# Reviewing a minibinder against an archaeal cupin domain

The starting design was a 69-residue helical minibinder modelled against a Cupin 2 conserved barrel domain-containing protein from unclassified Candidatus Bathyarchaeota.

Target sequence: MVDSLSKKYVIDFERWTGGEMEYTGEAIGFTYNGKWYSLLYTRAGMYRGNHVHKVEQTSILMDGKAKYVFKDKGRNSEYPLTKGKPLHVPPGVPHILLPETDILTVEWWEGPFDAEEYDFPEYMDGVRRRLEAAKKADK

Starting binder sequence: MKKFDIDKVDFSNIDEAKEFLVKLFKKFKDKHMQPLGQLYALILQYSDGHITEEEFREKFSKVFKEIMQ

Predicted starting complex, target first:
Amino acid sequence: MVDSLSKKYVIDFERWTGGEMEYTGEAIGFTYNGKWYSLLYTRAGMYRGNHVHKVEQTSILMDGKAKYVFKDKGRNSEYPLTKGKPLHVPPGVPHILLPETDILTVEWWEGPFDAEEYDFPEYMDGVRRRLEAAKKADK
Amino acid sequence: MKKFDIDKVDFSNIDEAKEFLVKLFKKFKDKHMQPLGQLYALILQYSDGHITEEEFREKFSKVFKEIMQ
């Protein structure tokens, strides 16, 4: 029951990954004290992000192996995640999360969930092929 | 199942609750995401001092039981 989560701790759970995102994994998000939090399961070879937003994001790898790629001064910089160690995405930095295995992450944004699309074609070409294959196998 | 023993979690040590959540998440992955999210929200509330250890234990255990049913 969410009434124990009083007004100042309001949690509005957002739906799981579905529709276009159903092949990437599952996720649950919520707002708590003005921040957007999420718990994410992402399948190996898929992705999260591929976007940019104005507020800082913090991500923690809880299980599995993955890397972030940031667009930094016109080039891609790759940052492997260390389990349990926060990785910070600065405001205005385009980024994509790329699992090597199935992964579990938690993350939060220092504000509302409001992002602009950004494309990392060097990484997304492979991801899109895998998503297309998964959709065909589901038919 | 005896693999998840909620009675052995020390709720005064938030890291034990976090580790318990990770184990549940690994087990259920793409299932029960909303109650797993509820467990995460409870951890946040306790960490911020918004609920007591007793409230944390009671609510965390209740959501856990719902996952295991």
């Amino acid at each position: 029951m969410v009434d124990s989560l009083s007004k100042k701790y309001v949690i509005d759970f957002e739906r799981w990954t579905g529709g276009e995102m159903e092949y990437t994994g599952e996720a649950i998000g919520f707002t708590y004290n003005g921040k957007w939090y999420s718990l994410l399961y992402t399948r190996a070879g898929m992705y999260r992000g591929n976007h940019v937003h104005k507020v800082e994001q913090t991500s923690i790898l809880m299980d599995g192996k993955a890397k972030y790629v940031f667009k930094d001064k016109g080039r891609n910089s790759e940052y492997p995640l260390t389990k349990g160690k926060p990785l910070h995405v600065p405001p205005g930095v385009p980024h994509i999360l790329l699992p090597e295995t199935d992964i579990l992450t938690v993350e939060w944004w220092e504000g509302p969930f409001d992002a602009e699309e950004y494309d990392f074609p060097e990484y997304m070409d492979g991801v899109r092929r895998r998503l297309e294959a998964a959709k065909k196998a589901d038919k | 199942m005896k693999k998840f023993d909620i009675d052995k979690v020390d709720f005064s040590n938030i890291d034990e609750a976090k580790e318990f959540l990770v184990k549940l998440f690994k087990k259920f992955k793409d299932k029960h995401m909303q109650p797993l999210g509820q467990l995460y929200a409870l951890i946040l509330q306790y960490s911020d001092g918004h609920i007591t250890e007793e409230e944390f234990r009671e609510k965390f255990s209740k959501v856990f039981k719902e996952i295991m049913q």

The binder's second helix lay across the target's strands, meeting I28, F30, Y32, Y37 and L39. Its first helix sat by target M62, D63 and L104. Salt bridges joined binder K26 to target D63 and binder D30 to target R43.

All structures and binding effects here were computed, not measured, and may be mistaken. Each trial mutated the best binder so far, called the working design.

## The middle of helix 2

Trial 1 made L36I, where the leucine only grazed target L39. Predicted binding went up, and the mutation was kept. The isoleucine packed against target L39, perhaps because branching nearer the backbone put its bulk within reach. Elsewhere, binder F25 traded target L39 and L40 for I103, and binder K29 gained a salt bridge to target D102.

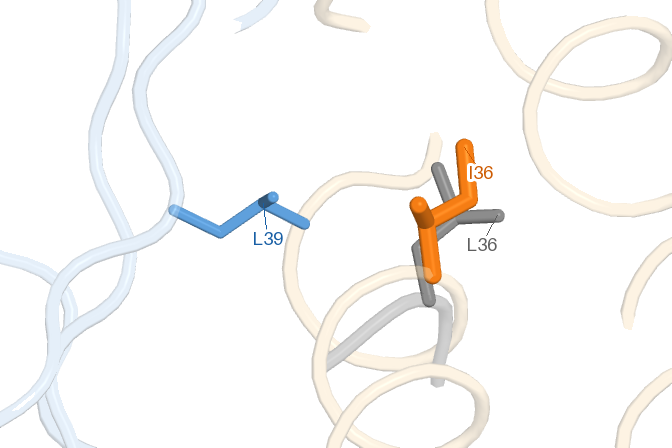
L36I beside target L39, with the old side chain in gray, the new one in orange and target residues in blue. Dashes in these pictures mark polar contacts in a single prediction; some don't hold up in repeat predictions, and the text doesn't count them.

Trial 2 made G37A, at a glycine that lightly brushed target F13, I28, F30 and L39. The predicted effect was neither stronger nor weaker binding, so the glycine stayed. The added methyl packed against target F13, I28 and L39, filling some hydrophobic space without a clear benefit.

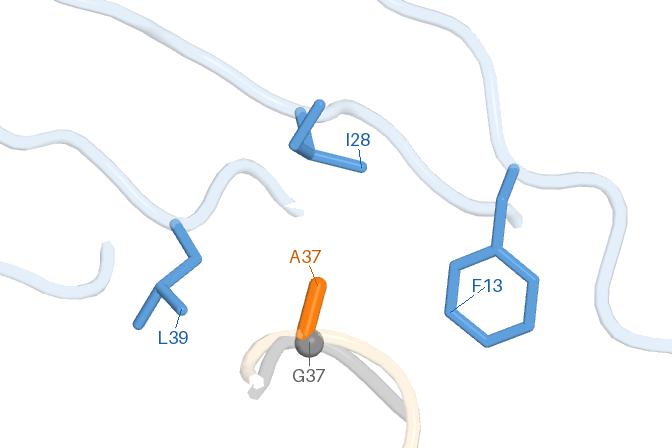
G37A with target F13, I28 and L39.

## The charged edge and the aromatic patch

Trial 3 combined K29N and L44I. The loop lysine had lain against target Y41 and paired with D102, while the helix 2 leucine had packed against target F30, Y32 and Y37, with a backbone hydrogen bond to Y32. The computed call was far worse, and no reliable pose emerged. Losing the charge pair or reshaping the leucine could each have been responsible.

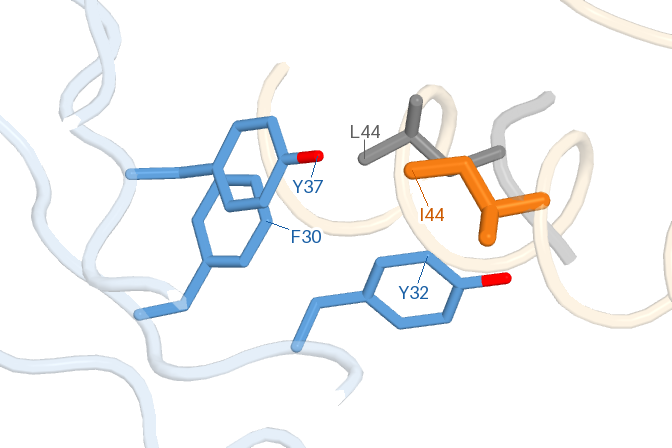
L44I laid onto the earlier design's pose, with target F30, Y32 and Y37.

Trial 4 made M33G in helix 2, removing a side chain that reached target E26, L39, L40 and Y41. The mutant was expected to bind much less avidly than the working design. Glycine only skimmed target I28, and the bridge from binder K29 to target D102 disappeared. The long, flexible methionine probably served as an anchor, and glycine may also have loosened the helix.

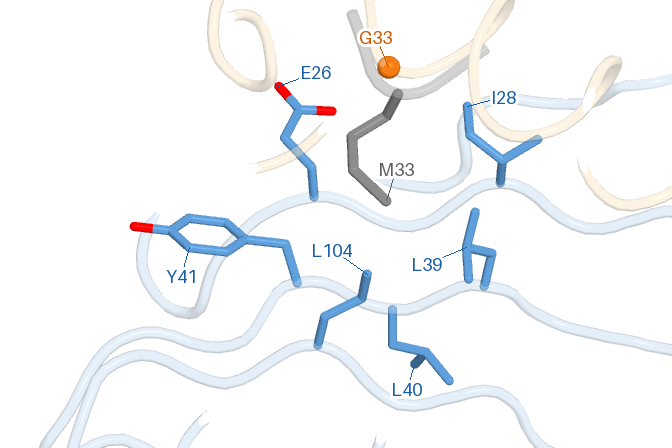
M33G with target E26, I28, L39, L40, Y41 and L104.

Trial 5 paired K26N with D30E. The lysine had bridged to target D63, and the aspartate had bridged to target R43 while touching E26 and Y41. Predicted binding fell steeply, and the binder could not be placed with confidence. Asparagine gave up the positive charge and glutamate lengthened the acid, so either might have upset the charged edge.

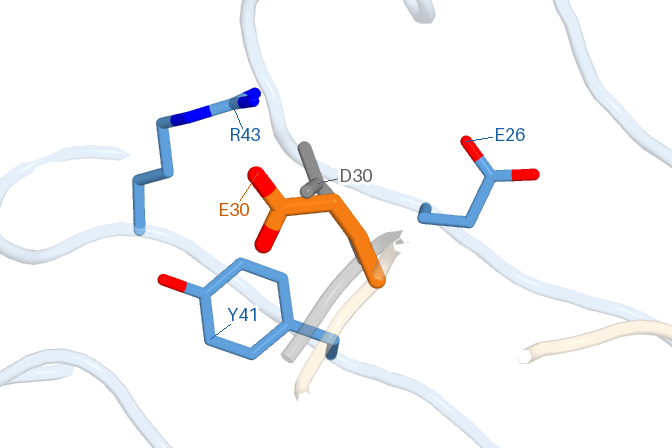
D30E with target E26, Y41 and R43.

Trial 6 made V22N and L44F. The helix 1 valine had rested on target M62 and D63, and the leucine on target F30, Y32 and Y37. The modelled effect was much weaker binding, with no dependable pose. A polar amide beside methionine and a rigid ring in the leucine's place were both plausible causes.

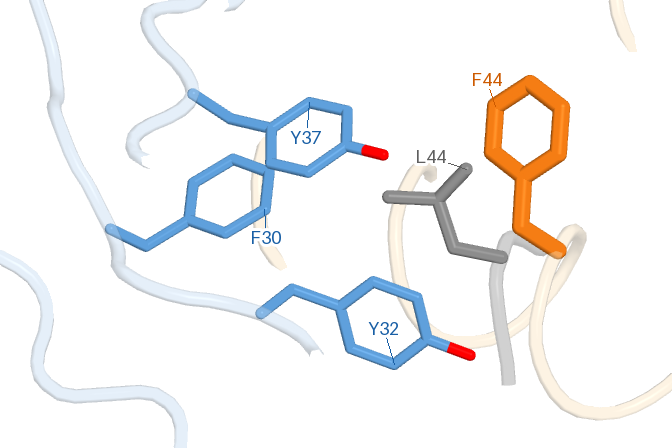
L44F laid onto the earlier design's pose, with target F30, Y32 and Y37.

## Helix 1 and the strand surface

Trial 7 combined F25Y and I36K. The phenylalanine had packed against target Y41, D63, I103 and L104, and the isoleucine against target L39. The predicted call was far worse, and the placement became uncertain. Both mutations brought polar groups to largely hydrophobic contacts, where shedding water may have been costly.

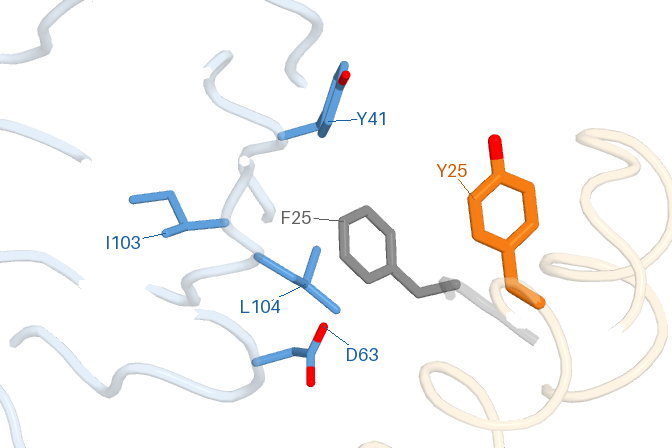
F25Y laid onto the earlier design's pose, with target Y41, D63, I103 and L104.

Trial 8 made L21E and F25R, replacing a leucine that just reached target M62 and L104 along with that same phenylalanine. This mutant was expected to bind far less avidly, and it yielded no trustworthy pose. Two charges probably suited the greasy surface around target L104 poorly, though their effects were not separated.

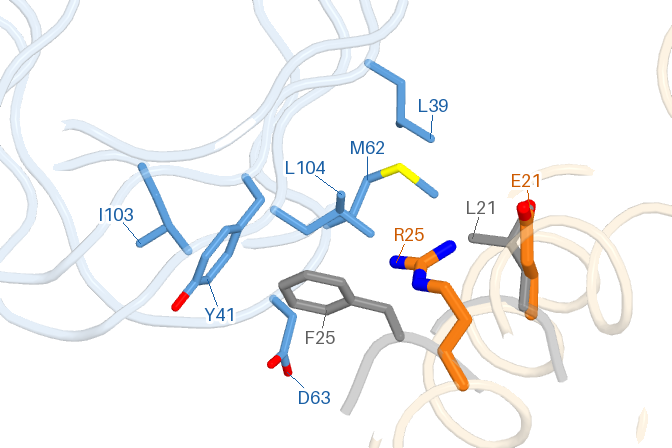
F25R and L21E laid onto the earlier design's pose, with target L39, Y41, M62, D63, I103 and L104.

## Along helix 2

Trial 9 paired Q34E with Y40N. The glutamine had touched target F13 and I28, and the tyrosine target M62 and V106. Modelled binding went down. Glutamate kept only target I28, asparagine met target L39 instead of the tyrosine's partners, and binder D30 lost its bridge to target R43. Reduced hydrophobic coverage was a possible cause, but neither mutation was tested alone.

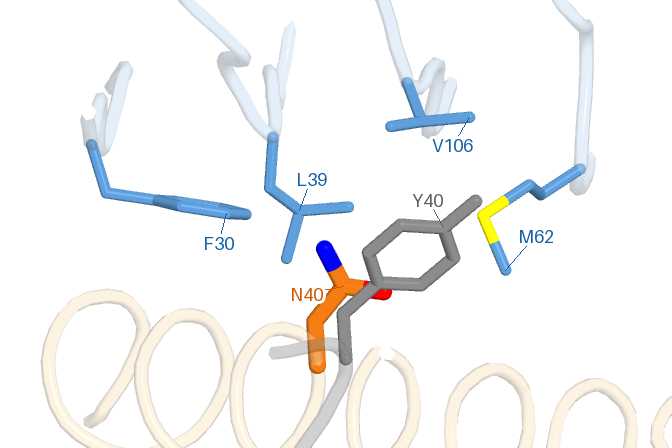
Y40N with target F30, L39, M62 and V106.

Trial 10 made A41D, where the alanine nestled against target F13 and F30. The predicted effect was much weaker binding, and no convincing pose remained. Pressing a carboxylate against two phenylalanines presumably left its charge without water or a partner.

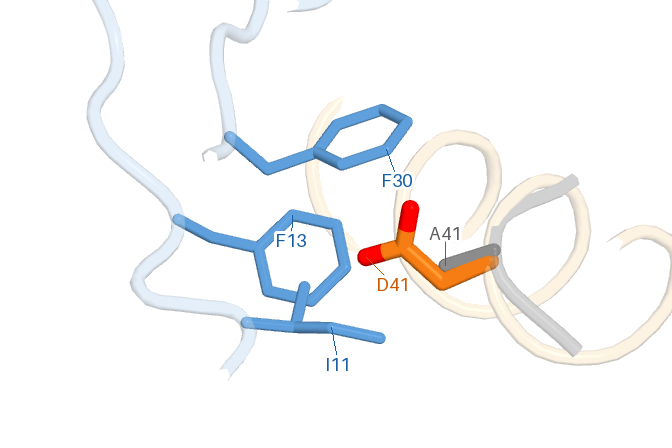
A41D laid onto the earlier design's pose, with target I11, F13 and F30.

Trial 11 combined D30E and A41L, changing the aspartate that met target E26, Y41 and R43 and the alanine by target F13 and F30. The computed call was far worse. The pose shifted, with leucine against target I11, F30 and Y32, while glutamate retained only the bridge to target R43. The leucine may have been too bulky, although the accompanying D30E left that unproven.

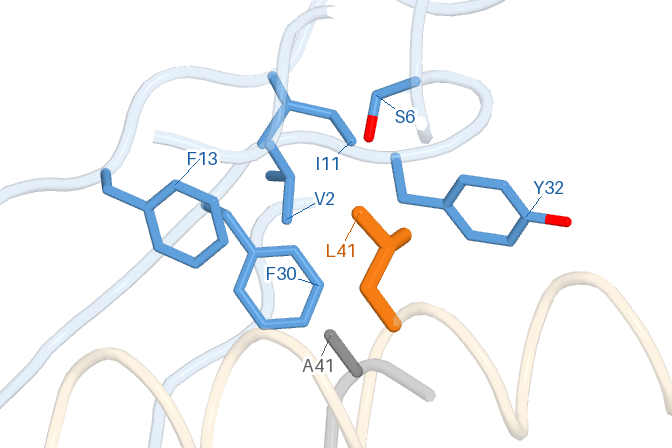
A41L with target V2, S6, I11, F13, F30 and Y32.

Trial 12 made L44Y alone, at the leucine lying against target F30, Y32 and Y37. The mutant was expected to bind less avidly. Tyrosine kept target Y32 and Y37 but lost F30 and the backbone hydrogen bond. Since the isoleucine and phenylalanine variants also fared poorly, albeit with other mutations, this patch seemed to prefer leucine's particular shape.

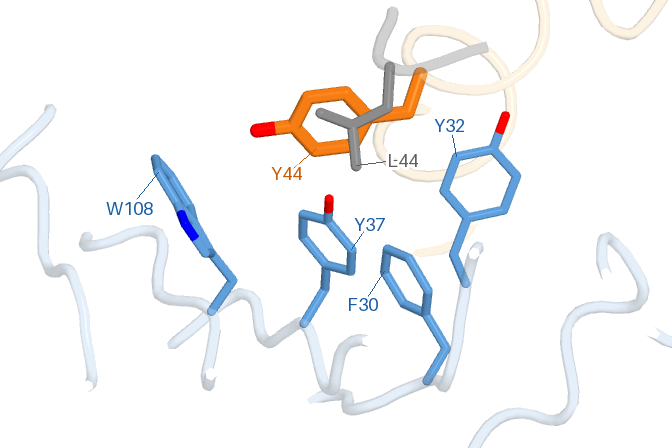
L44Y with target F30, Y32, Y37 and W108.

## Helix 1 and the binder's periphery

Trial 13 made F25W and K26R. The phenylalanine had contacted target Y41, D63, I103 and L104, and the lysine had bridged to target D63. Predicted binding rose, and both mutations entered the working design. Tryptophan kept the old contacts and added target D102. Arginine preserved the bridge despite approaching the like-charged target K83, which gained a salt bridge to binder E19. The broader ring or the new charge arrangement could have helped.

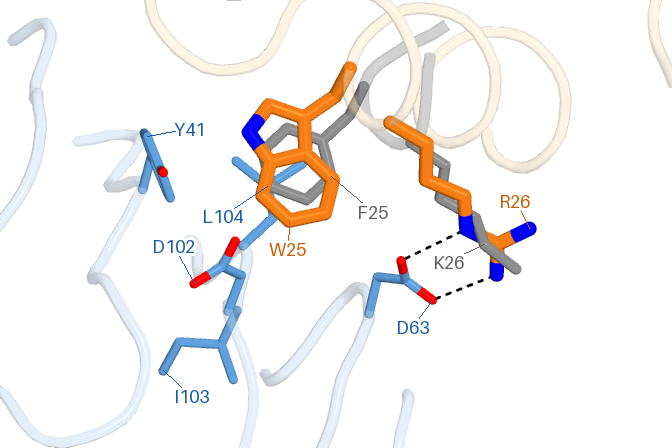
F25W and K26R with target Y41, D63, D102, I103 and L104.

Trial 14 made I6V, at a loop residue with no stable target contact. The computed effect was much weaker binding. Valine made no stable contact either, and small shifts elsewhere, such as binder Y40 moving from target M62 to F30, did not explain a loss this large.

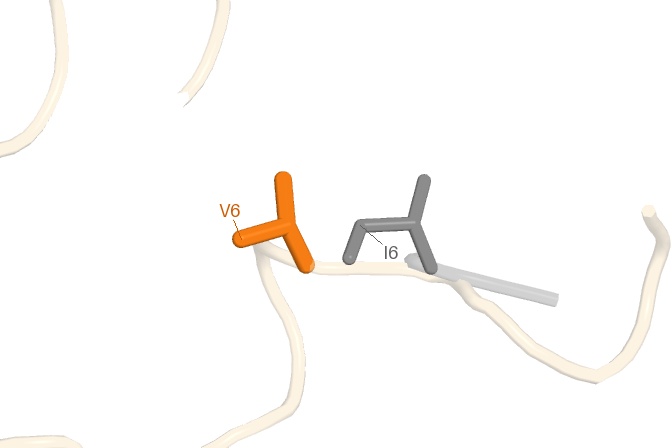
I6V, with no target residue near enough to draw.

Trial 15 paired W25F with Q34G. The tryptophan had spanned target Y41, D63, D102, I103 and L104, and the glutamine had touched target F13 and I28. The predicted call was no real difference, so the working design stood. Phenylalanine gave up only target D102, and glycine grazed target R15 and I28. Neither original side chain appeared essential, unless the two effects offset each other.

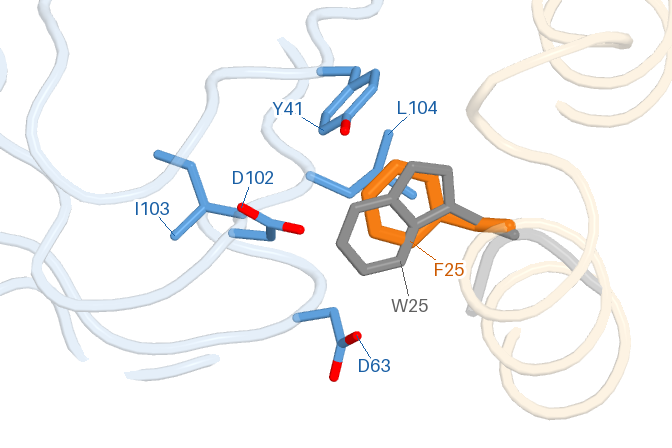
W25F with target Y41, D63, D102, I103 and L104.

## Helices 2 and 3

Trial 16 combined G37A and S61T. The glycine had lightly met target F13, I28, F30 and L39, while the helix 3 serine had no lasting target contact. The mutant was expected to bind more avidly, and both mutations were kept. Alanine packed against target F13, I28 and L39, binder M33 gained target I28, and threonine made no steady contact. G37A had been neutral earlier, so the gain could have come from S61T, the pairing or the altered helix 1.

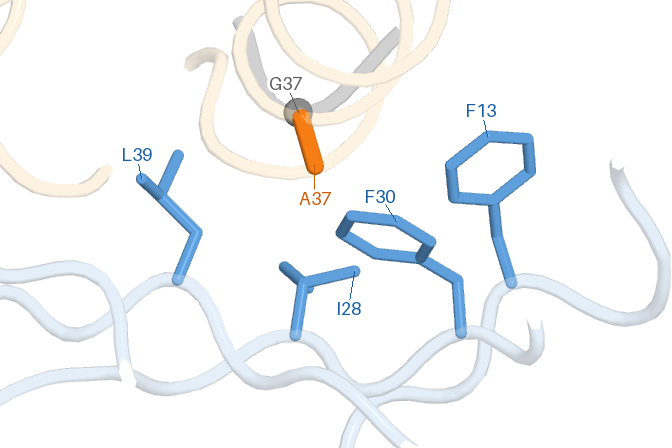
G37A with target F13, I28, F30 and L39.

## The whole interface

The best design carried F25W, K26R, L36I, G37A and S61T. It was predicted to bind far better than the starting design, with a confidently modelled interface.

Final binder sequence: MKKFDIDKVDFSNIDEAKEFLVKLWRKFKDKHMQPIAQLYALILQYSDGHITEEEFREKFTKVFKEIMQ

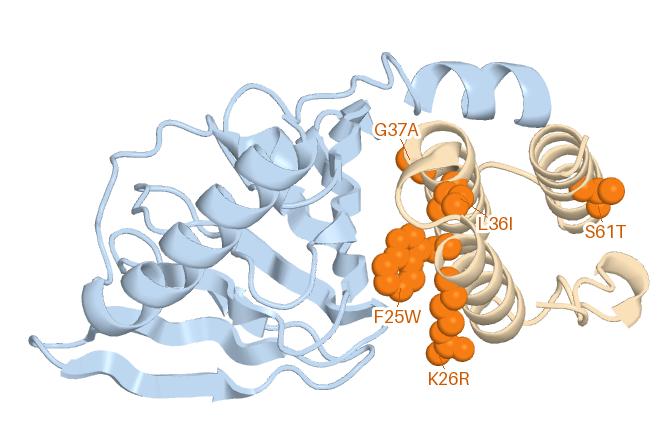
The final complex, with the target in pale blue, the binder in pale orange and side chains that differ from the start as orange spheres.

The predictions favored closely fitted hydrophobic side chains along helix 2. These were binder M33 reaching target L39 and Y41, binder I36 rather than leucine, a small nonpolar A41 against target F13 and F30, and binder L44 among target F30, Y32 and Y37. Binder position 37 accepted glycine or alanine. Evidence from paired mutations also supported tryptophan or phenylalanine at binder 25, beside target I103 and L104, and retaining binder Y40 by target M62 and V106.

At the edge, the favored designs held positive residues at binder 26 and 29, facing target D63 and D102, and aspartate at binder 30, facing target R43. The predictions argued against putting charges on the hydrophobic face, stripping binder M33, swapping binder L44 for a ring, or assuming that a residue outside the interface, such as binder I6, was safe to trim.